Reshaping a minibinder for the ribonuclease VapC

The surface this binder covers on the bacterial ribonuclease VapC is a patchwork of strands, loops and helices. Prolines, leucines and valines supply nonpolar surface, while arginines, a histidine, a glutamine and stretches of backbone offer hydrogen bonds.

The target sequence: MKPILIDTNAYAAFKRGDSEAVFIVQRAPLVAVNSVILGELLGGFALGLREEANRRELVSFLNSPRVVVLPLDRHTADNYAVVYSTLKKAGRPIPTNDMWIAASAIQHRLAIYSFDRHFRSVPGLQTGESVVELEFG

The starting design, an 80-residue minibinder: SKEIEKKLKQFAEKLKNVVKMDKAGYDELANASFNSAKEVFRKLKASGVSDEDIEKSVRERLKGYKNFDEYMDVLEKIKQ

Every structure and outcome here is computed, and none is measured in an assay. Each variant is compared with the working design, meaning the best so far, and all swaps are in the binder. The starting design has no reliably predicted position on the target.

1. Problem: Which better describes the variant with M21F in helix 1 and Y26S in the following loop, a stronger binder than the start or a weaker one? Solution: A weaker one, by prediction. Neither design is placed with confidence, so contacts cannot explain the drop. Both swaps are discarded.

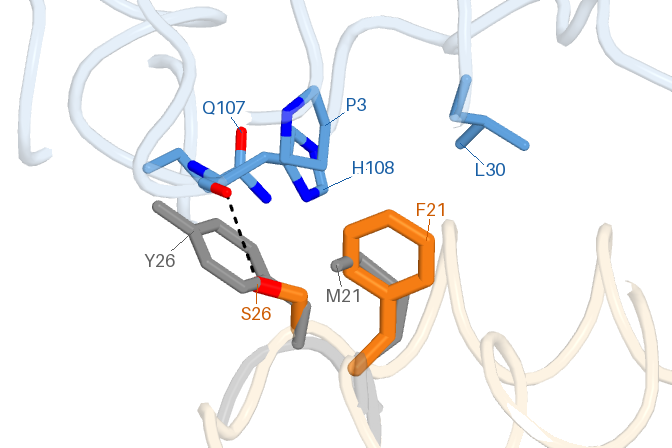
M21F and Y26S near target P3, L30, Q107 and H108, with the old binder laid onto the new pose, old side chains gray, new ones orange and target residues blue. Dashes in these pictures mark polar contacts in a single prediction; the description keeps to bonds found in a majority of the models.

2. Problem: If Q10L in helix 1 were the only change, would binding remain the same? Solution: No, predicted binding rises sharply. The binder now takes a definite position, with L10 against target P65. Leucine plausibly suits the nonpolar proline ring better than glutamine's amide does. Q10L enters the working design.

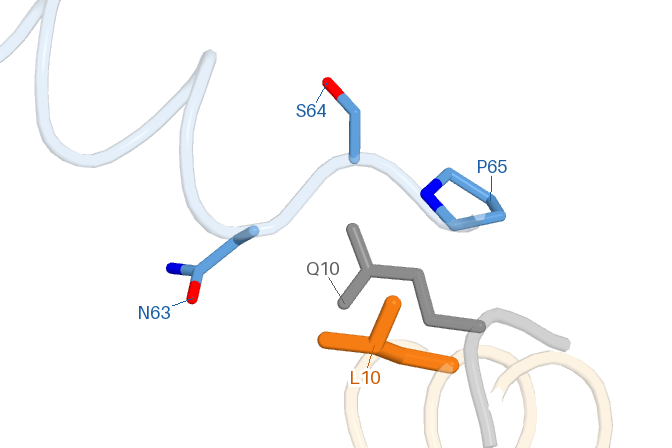
Q10L beside target N63, S64 and P65.

3. Problem: Does L29F in helix 2 improve affinity? Solution: No, predicted affinity drops steeply. Binder L29 nestles among target P3, L30, H108 and L110, whereas the phenylalanine variant cannot be placed reliably. The rigid ring may be too large for this niche. Leucine stays.

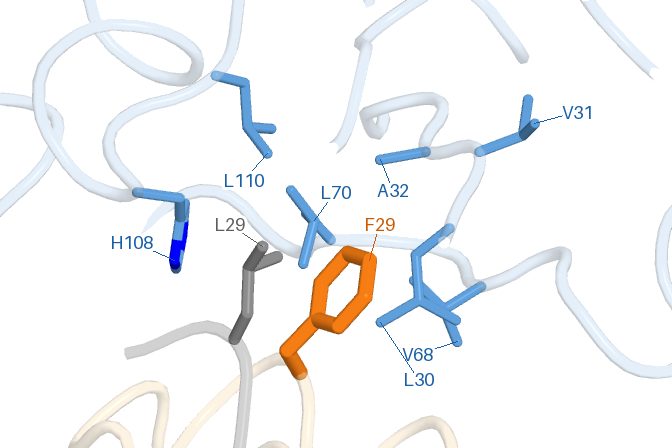
L29F with target L30, V68, L70, H108 and L110.

4. Problem: Will L10A let the binder engage the target more strongly? Solution: No, far less strongly in the prediction. Where leucine rests on target P65, alanine only grazes N63 and P65, probably because it is too short. Contacts also shift elsewhere: binder E28 gains a hydrogen bond to target H108, while binder K20 loses its bond to the backbone of target P29. L10 is kept.

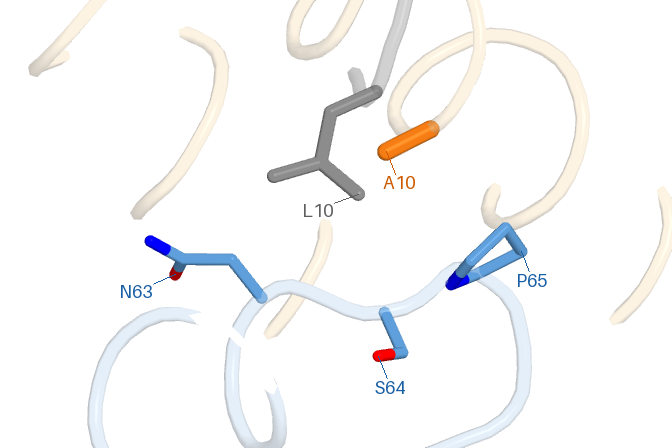
L10A beside target N63, S64 and P65.

5. Problem: Does the variant with K14F in helix 1 hold on more tightly? Solution: Seemingly not; its modelled grip loosens greatly. Binder K14 donates a hydrogen bond to the backbone of target V67. A phenylalanine side chain cannot do this, which may be partly why the binder's placement becomes uncertain. Lysine remains.

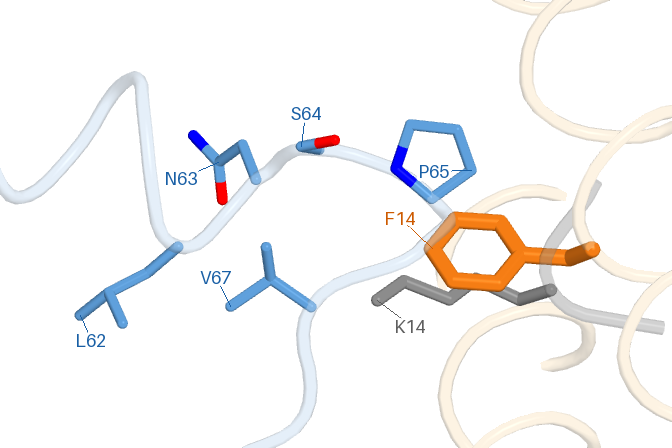
K14F near target L62, S64, P65 and V67.

6. Problem: Hypothetically, would A32F and K43Y, both in helix 2, make binding worse or better? Solution: Worse, as computed. Alanine merely brushes target L70, while phenylalanine lies against V68, L70, P71 and H108. However, binder K14 and K20 lose their hydrogen bonds to the target backbone, suggesting a cost to helix 1. Position 43 makes no lasting contact either way, though the two swaps' effects cannot be separated. Neither is kept.

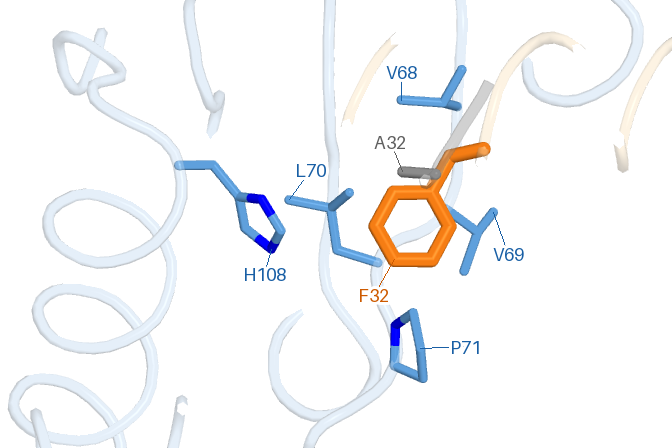
A32F with target V68, L70, P71 and H108.

7. Problem: Is the L10H variant a stronger binder than the working design, or a weaker one? Solution: A much weaker one, by prediction. Histidine still meets target P65, but as with alanine, binder N17 loses its contact with target L30 and binder K20 its hydrogen bond to target P29. Reaching the proline is apparently not enough, and leucine's shape and nonpolar character seem to matter. L10 stays.

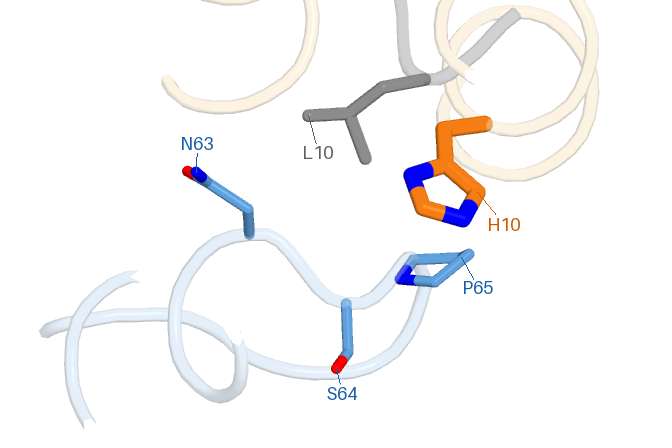
L10H beside target N63, S64 and P65.

8. Problem: With Y26K in the loop as the only difference, would binding stay the same? Solution: No, it is predicted to fall a long way. The tyrosine lies against target P3 and R109, and with lysine no dependable arrangement emerges. A ring can cover both proline and arginine, whereas lysine may bring an unwelcome positive charge near R109. Tyrosine is retained.

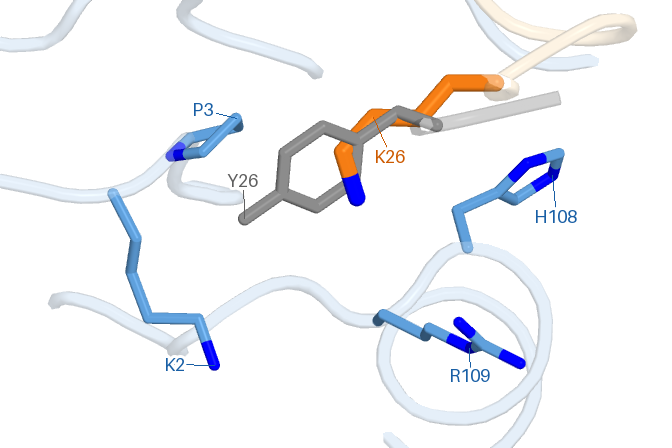
Y26K near target K2, P3, H108 and R109.

9. Problem: Can E28S in helix 2 improve affinity? Solution: Yes, predicted affinity improves. Glutamate leans on target Q107 and H108. Serine stays against H108 and forms hydrogen bonds to it and to the backbone of Q107. Its short side chain seems to put a hydroxyl at a suitable distance for both. E28S joins Q10L in the working design.

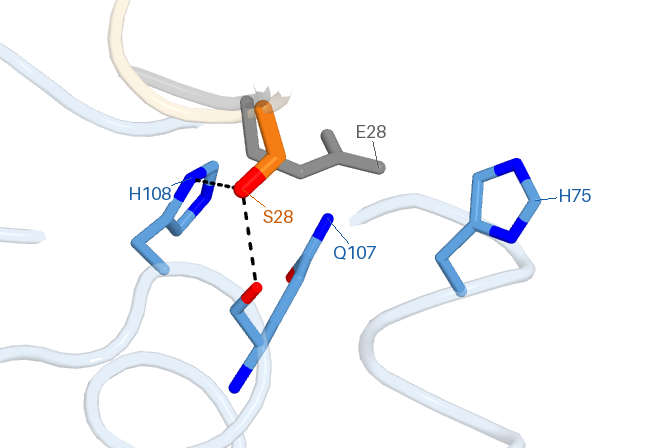
E28S with target H75, Q107 and H108.

10. Problem: Will S28L and L29Q together let the binder engage more strongly? Solution: No, less strongly, as modelled. Leucine at 28 touches target H108 and R109 but gives up serine's hydrogen bonds. Glutamine at 29 keeps target P3 and bonds to the backbone of H108 and R109, yet loses the nonpolar contacts with L30 and L110. Either loss could be responsible, and both swaps are dropped.

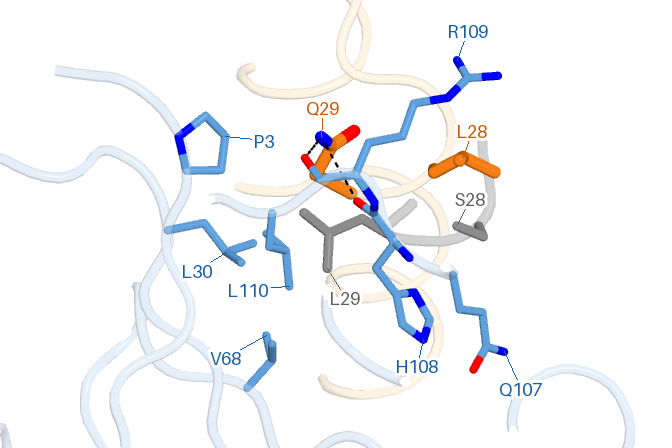
S28L and L29Q among target P3, L30, Q107, H108, R109 and L110.

11. Problem: Does the variant with N17V and K20M in helix 1 hold the target more tightly? Solution: Seemingly yes, and by a large predicted margin. Binder N17 touches target L30 and bonds to the backbone of P65, while valine rests on R66 instead. Methionine at 20 keeps lysine's contact with target P29 without its hydrogen bond. Nonpolar packing may be worth more here than polar groups that must shed water to bind, although neither swap can take the credit alone. Both are carried forward.

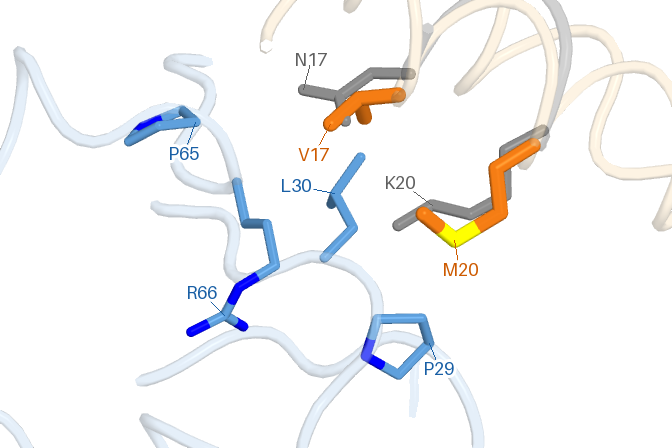
N17V and K20M with target P29, L30, P65 and R66.

12. Problem: Would E13I in helix 1 and Y26W in the loop make binding worse or better? Solution: Far worse, by prediction. Isoleucine touches target P65 just as glutamate does. Tryptophan keeps tyrosine's partners, target P3 and R109, and adds K2. Binder V17 does part from target R66, but the contacts do not readily explain so large a fall. Both swaps are set aside.

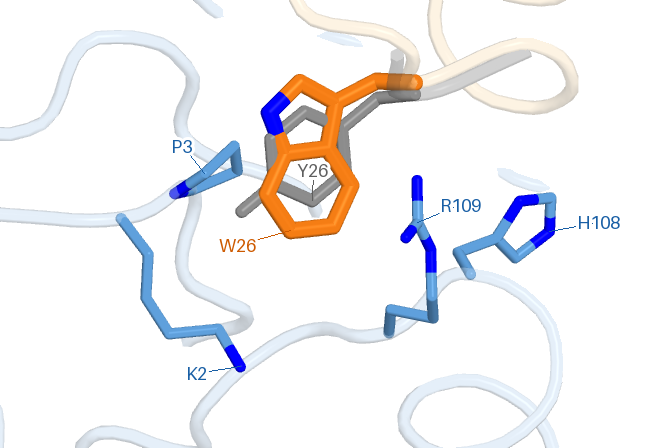
Y26W near target K2, P3, H108 and R109.

13. Problem: Do M21W in helix 1 and S33W in helix 2 give a stronger binder or a weaker one? Solution: A far weaker one, as computed. Binder M21 fits against target P3, P29 and L30, and binder S33 skims target L30 and V68. With both tryptophans the binder has no trustworthy placement, perhaps because one or both crowd the interface. The working design is unchanged.

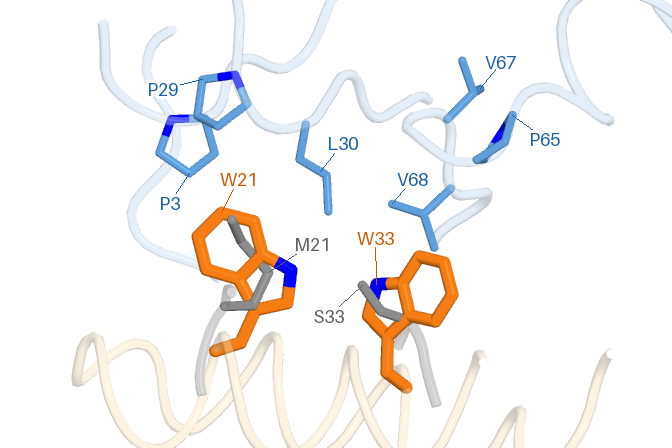
M21W and S33W with target P3, P29, L30, P65 and V68.

14. Problem: If A32I in helix 2 were the only difference, would binding remain the same? Solution: Yes, it is predicted to stay about the same. Alanine scarcely reaches target V68 and L70, while isoleucine settles against both and against P71. The extra contact brings no evident benefit, so alanine stays.

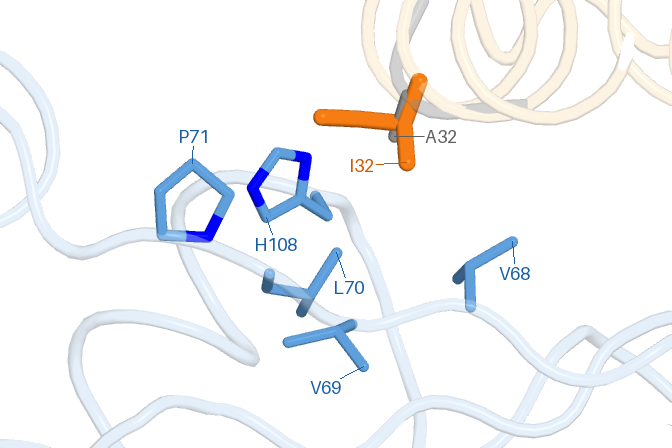
A32I with target V68, L70, P71 and H108.

15. Problem: Does S33F in helix 2 improve affinity? Solution: No, expected affinity drops heavily. In place of serine's light touch, phenylalanine presses on target L30, P65, R66, V67 and V68. Meanwhile binder K14 loses its contact with target P65 and its bond to the backbone of S64, and binder V17 leaves target R66. The ring appears to compete with helix 1 for the same surface. Serine is kept.

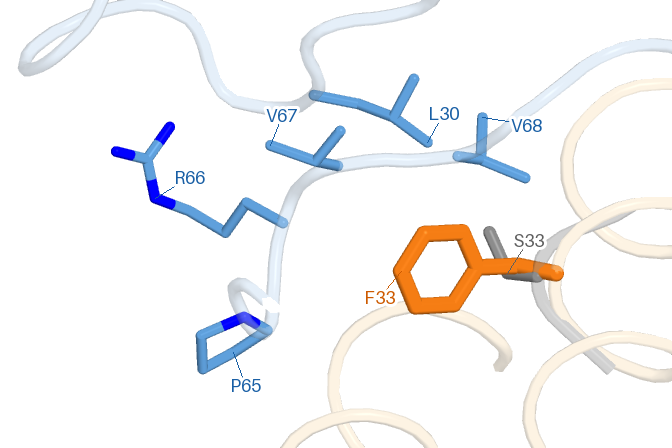
S33F among target L30, P65, R66, V67 and V68.

16. Problem: Will K14L in helix 1 let the binder engage more strongly? Solution: No, less strongly in the prediction. Leucine preserves the contact with target P65 but cannot make lysine's hydrogen bonds to the backbone of S64 and V67. Binder L10 also slips off target N63. Together with K14F, this suggests that lysine's amino group matters here. K14 remains.

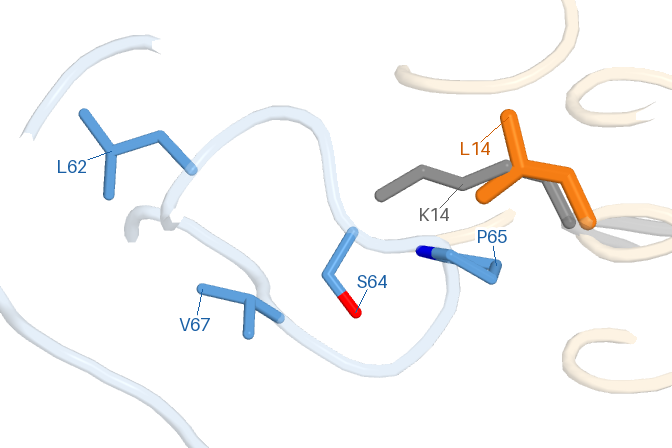
K14L near target L62, S64, P65 and V67.

The best design overall is variant 11, which carries Q10L, N17V, K20M and E28S. It has a confidently modelled interface and is predicted to bind far better than the start.

Its sequence: SKEIEKKLKLFAEKLKVVVMMDKAGYDSLANASFNSAKEVFRKLKASGVSDEDIEKSVRERLKGYKNFDEYMDVLEKIKQ

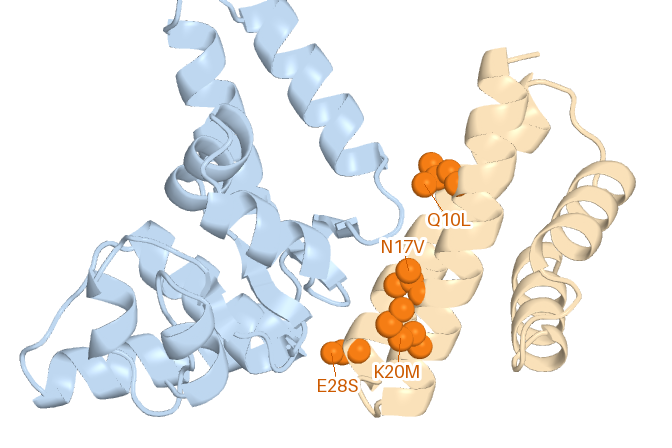
The whole final complex, with the target pale blue, the binder pale orange and the side chains that differ from the start as orange spheres.

What does this target want from a binder? Along helix 1, the predictions favor moderately sized nonpolar side chains: leucine at 10 on target N63 and P65, and the pairing of valine at 17 on R66 with methionine at 20 on P29. Binder M21 extends that patch over target P3 and L30. Position 14 does best as lysine, which can bond to the target backbone.

In the loop and helix 2, they favor tyrosine at 26 against target P3 and R109, a small hydrogen-bonding serine at 28 beside H108, and leucine at 29 in the niche formed by P3, L30, H108 and L110.

They argue against a short or polar residue at binder position 10, a nonpolar one at 14, lysine at 26, and aromatic bulk at 29 or 33. Enlarging position 32 shows no gain. On this surface, a swap that adds contacts can still lower predicted binding, especially when helix 1 loses some of its own.